# Side-chain replacements in a minibinder for the toxin RelE

The target is the bacterial addiction module toxin RelE.

Target sequence: MVGAVEYKASVASDLRRLERRAALRVLATIERALGTRGRQGEALGGEFAGLYRLRAGDYRVIYARTDRGYLVLRIAHRGEVYRDAPRRPG

Starting binder sequence: SEDRWWRALAELQERVRGDPELRQALLDALAEDASDEEQAERLVAVAVAIGLPEVRRAYVELRRAGMSPFDAFLEALAEVFEELRRRQ

Computed backbone of the complex, before any changes:
């Protein structure tokens, strides 16, 4: 069965911040990895347990599994994707 | 706003998932290292191949009006899907 790949509404704003070519390449990476029986990304831990990360060049895609497939939650440059994450102990 | 564009592309992606050749053509066009115009024209060809020839007509008009290749494709796609929804 072909799984669904859905996008949280705020992801459109994430994509808008990218150059067009970069946004198209990120979407191709997402479809290739998640749109059929593809690779699961890396499982995240800690405060992000239950979520996954997919690498798309310099960008990172955060997503969740759902009963219908996948829900993409955030797309950001690798240096910004965890901006609101807790500080690590020094 | 440009949110319409990304919704429209997601819908195109969903429509090709049942056709492995068209899905591969879409993925190749999205990631292709070619000129912007060549890449956009291949994306338009995918839309035509799944039964949306109106996308090519809209694309040509938007390009003639000066819109860049990727923006013209995305706007054409969004316009056509919006028109289809109005006829429902």
């Amino acid at each position: 069965m072909v799984g669904a790949v859905e996008y949280k509404a705020s992801v459109a704003s994430d994509l808008r911040r990218l150059e067009r070519r970069a946004a198209l390449r990120v979407l191709a990476t997402i479809e290739r990895a998640l749109g059929t029986r593809g690779r699961q990304g890396e499982a995240l831990g800690g405060e992000f347990a239950g979520l996954y990360r997919l690498r798309a060049g310099d960008y990172r895609v955060i997503y969740a599994r759902t009963d219908r497939g996948y829900l993409v939650l955030r797309i950001a440059h690798r240096g910004e994707v965890y901006r609101d994450a807790p500080r690590r102990p020094g | 706003s440009e949110d319409r564009w990304w919704r429209a592309l997601a819908e195109l992606q969903e429509r090709v998932r049942g056709d492995p050749e068209l899905r591969q053509a879409l993925l190749d066009a999205l990631a292709e290292d070619a000129s912007d115009e060549e890449q956009a024209e291949r994306l338009v060809a995918v839309a035509v191949a799944i039964g949306l020839p109106e996308v090519r007509r809209a694309y040509v008009e938007l390009r003639r009006a000066g819109m860049s290749p990727f923006d013209a494709f995305l706007e054409a796609l969004a316009e056509v899907f919006e028109e289809l929804r109005r006829r429902q």

All structures and binding effects here are predicted by computation, and none comes from an experiment.

## L30M

The first mutant carries L30M in binder helix 2, and predicted affinity rises. Leu30 rests against target Leu24 and Ala28; methionine keeps both and also reaches target Leu27. Its longer, flexible chain probably covers this nonpolar helix face more fully. The mutant becomes the parent sequence, on which further replacements are made.

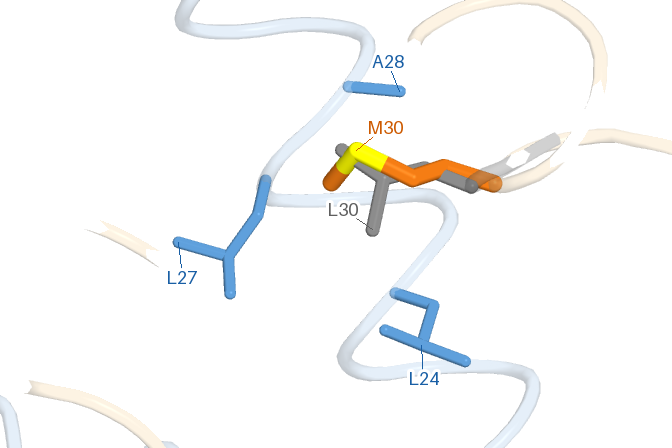
L30M beside target Leu24, Leu27 and Ala28, with the old side chain gray, the new one orange and target residues blue. Dashes in these pictures mark polar contacts in a single prediction; the text follows the consensus of the predictions, so the two can differ.

## A10L

With A10L in binder helix 1, predicted affinity is much higher. Alanine makes no lasting contact with the target, whereas leucine reaches target Tyr7 and Leu27. The larger hydrophobic group likely fills space that a methyl leaves empty. Nearby, binder Arg23 loses its salt bridge to target Glu31, apparently an affordable loss. Leu10 is carried forward.

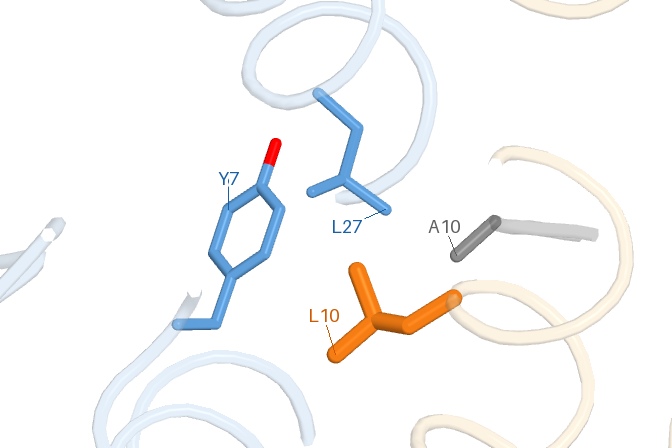
A10L with target Tyr7 and Leu27.

## E2W

Predicted affinity falls when E2W is placed in the binder's N-terminal loop. Glu2 touches target Arg16 and forms a salt bridge with Arg20. Tryptophan lies against target Leu15, Arg16 and Arg20 and hydrogen-bonds to the Ala12 backbone, but binder Asp3 loses its hold on target Ala12 and Ser13. The bulky ring may displace its neighbor at a cost that the new contacts cannot repay. The parent sequence stands.

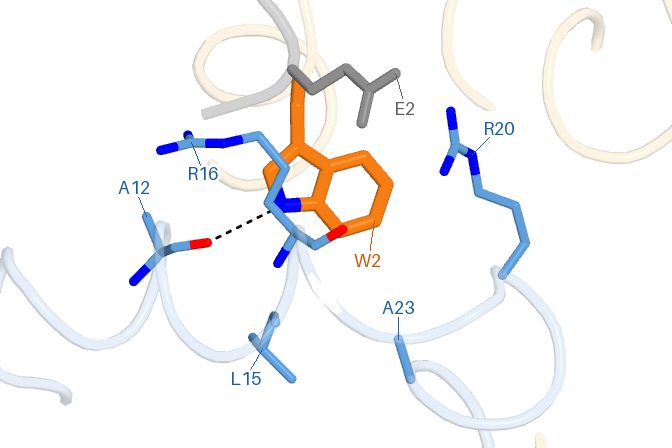
E2W with target Ala12, Leu15, Arg16 and Arg20.

## W5Y, L27Y, M30V and F70W

This mutant combines W5Y in helix 1, L27Y and M30V in helix 2, and F70W in helix 5, and its predicted affinity is far lower. In the parent sequence, Trp5 meets target Arg20, and binder Leu27 meets target Glu31 and Arg32. Met30 covers target Leu24, Leu27 and Ala28, while Phe70 lies on target Arg20, Arg21 and Leu24.

The mutant cannot be placed reliably on the target, so there are no new contacts to interpret and no single replacement to blame. All four are dropped.

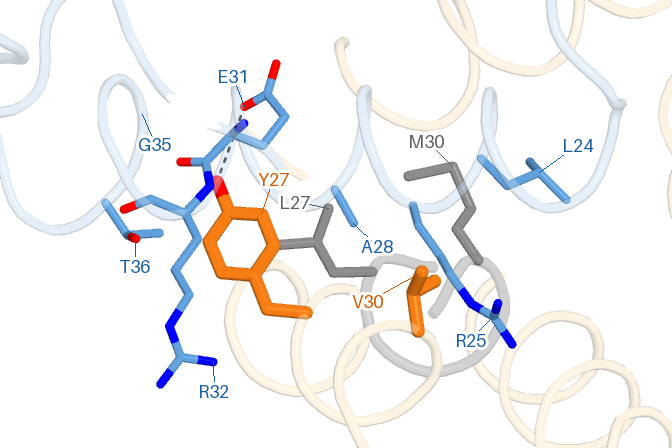
L27Y and M30V with target residues including Leu24, Ala28, Glu31 and Arg32.

## D33Q

D33Q, in the loop after binder helix 2, leaves predicted affinity about the same. Aspartate forms a salt bridge with target Arg25, while neutral glutamine only grazes target Arg21 and Arg25. The bridge may be worth little, as is common where water competes for charged groups. Asp33 stays.

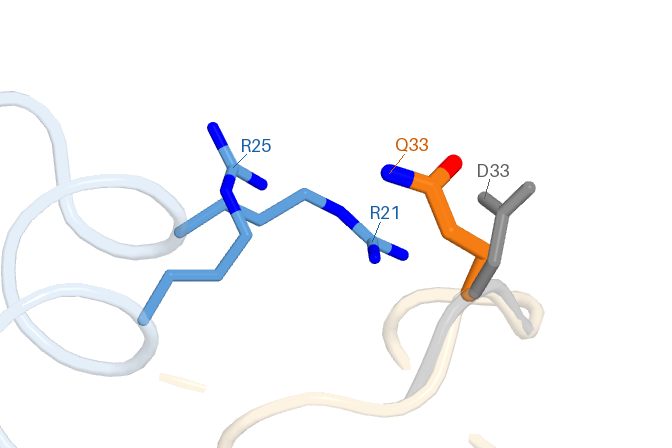
D33Q with target Arg21 and Arg25.

## W6L

The helix 1 replacement W6L lowers predicted affinity. Trp6 spreads across target Ala12, Leu15, Arg16, Arg20, Ala23, Leu24 and Leu27, of which leucine retains only Ala12, Leu15 and Leu27. Hydrophobic character alone seems insufficient: the broad indole ring can cover both aliphatic residues and the carbon stems of arginines. The parent sequence keeps Trp6.

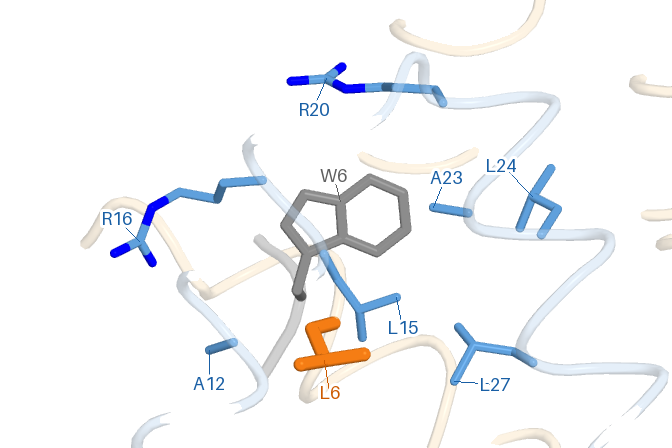
W6L amid target Ala12, Leu15, Arg16, Arg20, Ala23, Leu24 and Leu27.

## E2G

Removing the side chain with E2G has little effect on predicted affinity. Glycine gives up the salt bridge to target Arg20 and scarcely reaches target Arg16. This suggests that E2W suffers from the added bulk more than from the missing charge. The replacement is not kept.

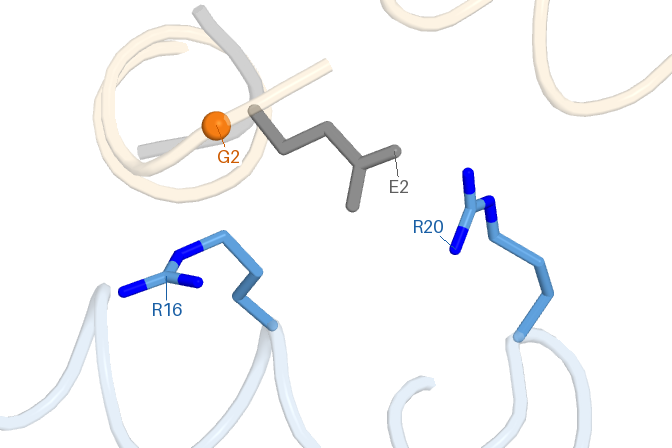
E2G with target Arg16 and Arg20.

## R23Y

Predicted affinity rises with R23Y in binder helix 2. In the parent sequence, Arg23 only hydrogen-bonds to the backbone of target Glu31. Tyrosine preserves that bond, adds one to the Glu31 side chain, and settles against target Glu31 and Thr36. A rigid ring with a hydroxyl plausibly suits this polar edge by supplying packing and hydrogen bonding together. Tyr23 joins the parent sequence.

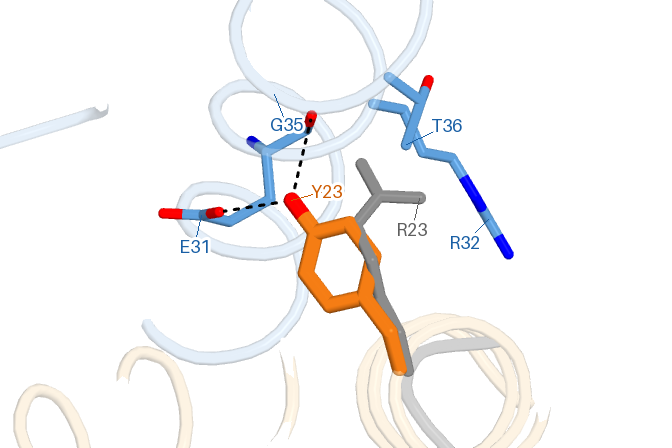
R23Y with target Glu31, Arg32, Gly35 and Thr36.

## M30Q, E32S, Q39V and F70L

Together, M30Q in helix 2, E32S in the following loop, Q39V in helix 3 and F70L in helix 5 give higher predicted affinity. Gln30 loses methionine's contacts with target Leu27 and Ala28, but stays against target Leu24 and hydrogen-bonds to its backbone. Ser32 keeps the bond from the binder backbone to target Arg21 and adds one to Arg25.

Val39 gives up glutamine's hydrogen bond to target Arg21 and sits almost clear of the target. Leu70 retains target Arg21 and Leu24 but not Arg20. The new hydrogen bonds may outweigh these losses, although the individual effects cannot be separated. All four replacements are carried forward.

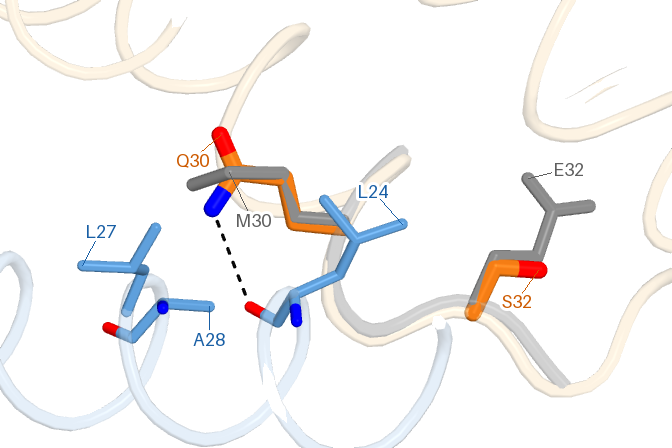
M30Q and E32S with target Leu24, Leu27 and Ala28.

## Q13M

For Q13M in binder helix 1, predicted affinity is lower. Gln13 touches and hydrogen-bonds to target Glu31; methionine touches target Leu27 and Glu31 without that bond. Farther off, the hydrogen bonds from binder Gln30 to target Leu24 and from binder Ser32 to target Arg21 and Arg25 disappear. A nonpolar group beside the carboxylate, or a small shift of the binder, could be responsible. Gln13 is retained.

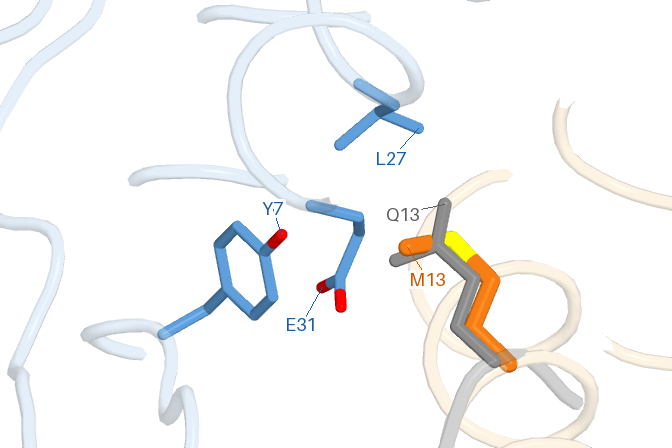
Q13M with target Tyr7, Leu27 and Glu31.

## D33A

Predicted affinity holds steady with the loop replacement D33A. Alanine cannot form the salt bridge to target Arg25 and only brushes target Arg21. As with glutamine, the charge appears dispensable. The parent sequence is unchanged.

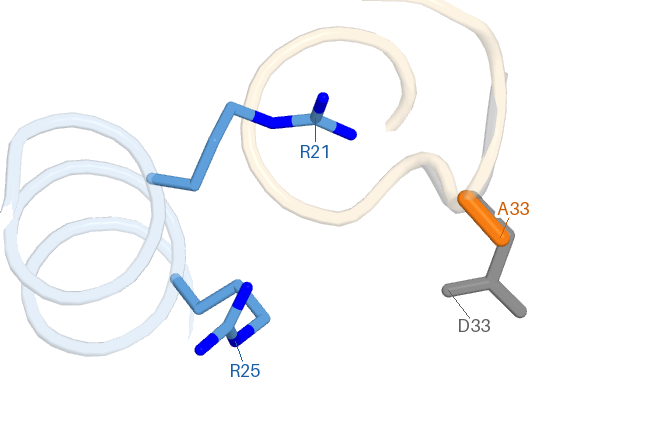
D33A with target Arg21 and Arg25.

## L27K

The L27K mutant, altered in binder helix 2, roughly matches the parent sequence in predicted affinity. Both leucine and lysine lie against target Glu31 and Arg32, so lysine's methylene chain probably stands in for leucine at this polar site. The binder keeps Leu27.

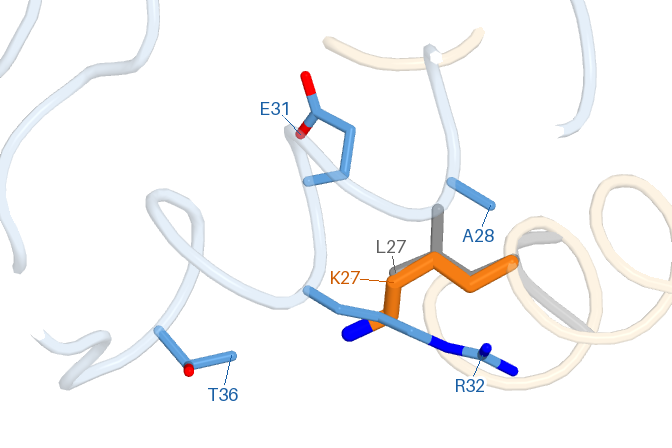
L27K with target Ala28, Glu31, Arg32 and Thr36.

## D33E

Lengthening the loop's acidic side chain with D33E makes no clear difference to predicted affinity. Despite its charge, glutamate loses the bridge to target Arg25 and makes only glancing contact with target Arg21. A salt bridge needs suitable geometry as well as opposite charges, and this one again seems optional. Asp33 remains.

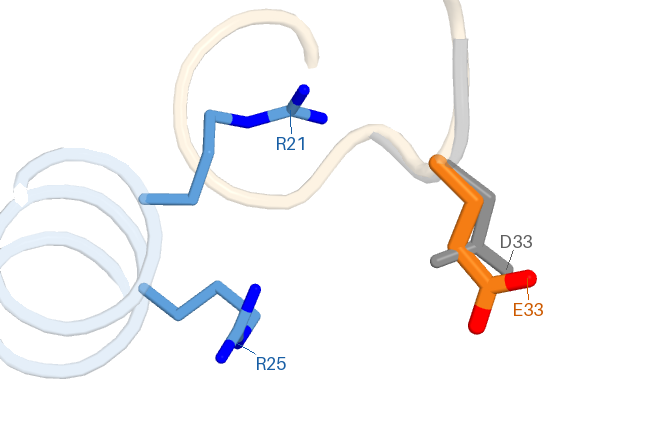
D33E with target Arg21 and Arg25.

## Q13N

After Q13N in helix 1, predicted affinity is essentially unchanged. The shorter amide still touches target Glu31 but no longer hydrogen-bonds to it. Loss of that bond alone is therefore unlikely to explain Q13M, and staying polar may matter more. The replacement is not adopted.

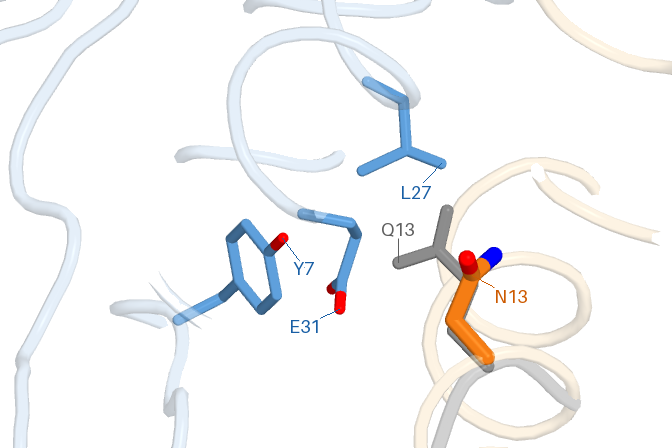
Q13N with target Tyr7, Leu27 and Glu31.

## A34S

A34S, in the loop before binder helix 3, leaves predicted affinity level. Either residue hydrogen-bonds to target Arg21 through its own backbone, and the added hydroxyl finds no target partner. The parent sequence keeps Ala34.

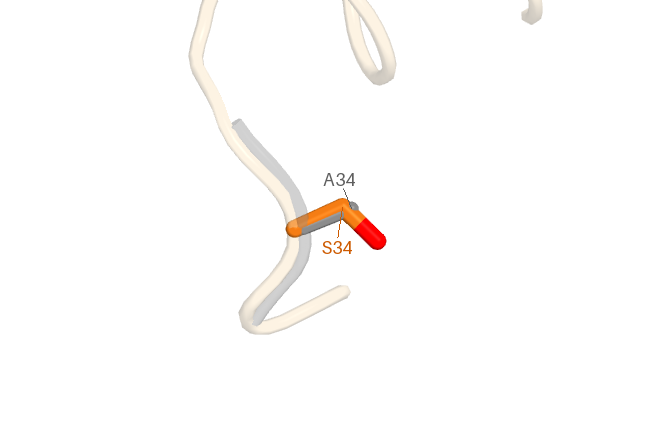
A34S, with no target residue near enough to be drawn.

## W6E

Predicted affinity falls with W6E in helix 1. Glutamate still touches target Ala12, Leu15 and Arg16 and gains a salt bridge to Arg16, but loses tryptophan's contacts with target Arg20, Ala23, Leu24 and Leu27. The charge pair apparently cannot make up for the lost nonpolar coverage, so Trp6 stays.

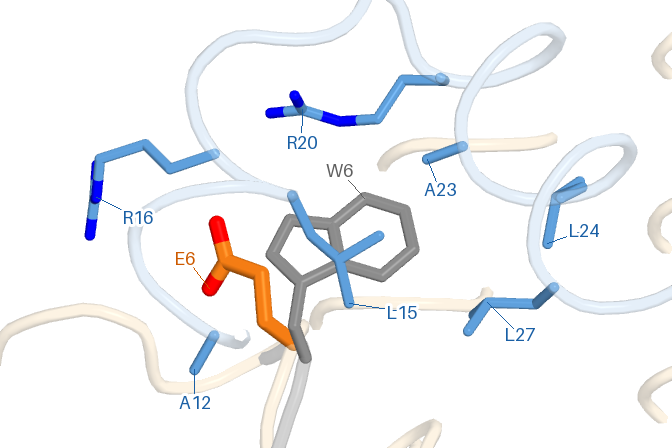
W6E amid target Ala12, Leu15, Arg16, Arg20, Ala23, Leu24 and Leu27.

## The final design and what RelE asks of a binder

The best design overall carries A10L, R23Y, L30Q (by way of methionine), E32S, Q39V and F70L. Its complex is modelled with confidence, and its predicted affinity is far higher than that of the starting binder.

Final binder sequence: SEDRWWRALLELQERVRGDPELYQALLDAQASDASDEEVAERLVAVAVAIGLPEVRRAYVELRRAGMSPLDAFLEALAEVFEELRRRQ

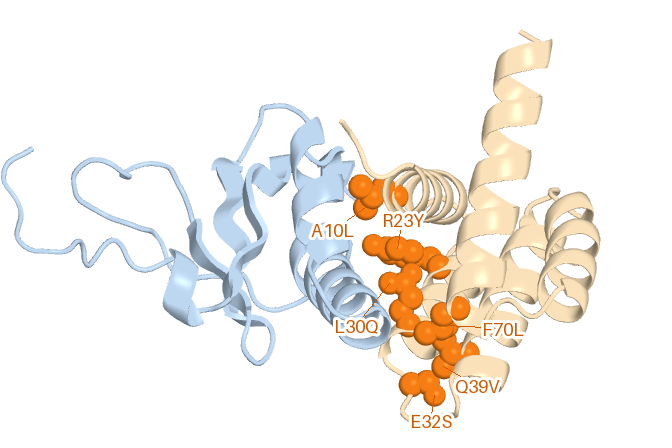
The final complex, with the target pale blue, the binder pale orange and side chains that differ from the start as orange spheres.

The predictions favor a hydrophobic center on binder helix 1. Position 6 suits a broad aromatic ring lying between target Leu15 and Leu24, and position 10 suits a leucine-sized group that reaches target Tyr7 and Leu27. Beside target Glu31, they favor tyrosine at binder position 23 and a polar amide at 13.

Around target Arg21, Leu24 and Arg25, binder Gln30, Ser32, Val39 and Leu70 are favored as a set. The salt bridges from binder positions 2 and 33 appear optional, while position 27 tolerates lysine and 34 tolerates serine.

The predictions disfavor a smaller or acidic residue at binder position 6, tryptophan at 2, methionine at 13, and the combination of Tyr5, Tyr27, Val30 and Trp70.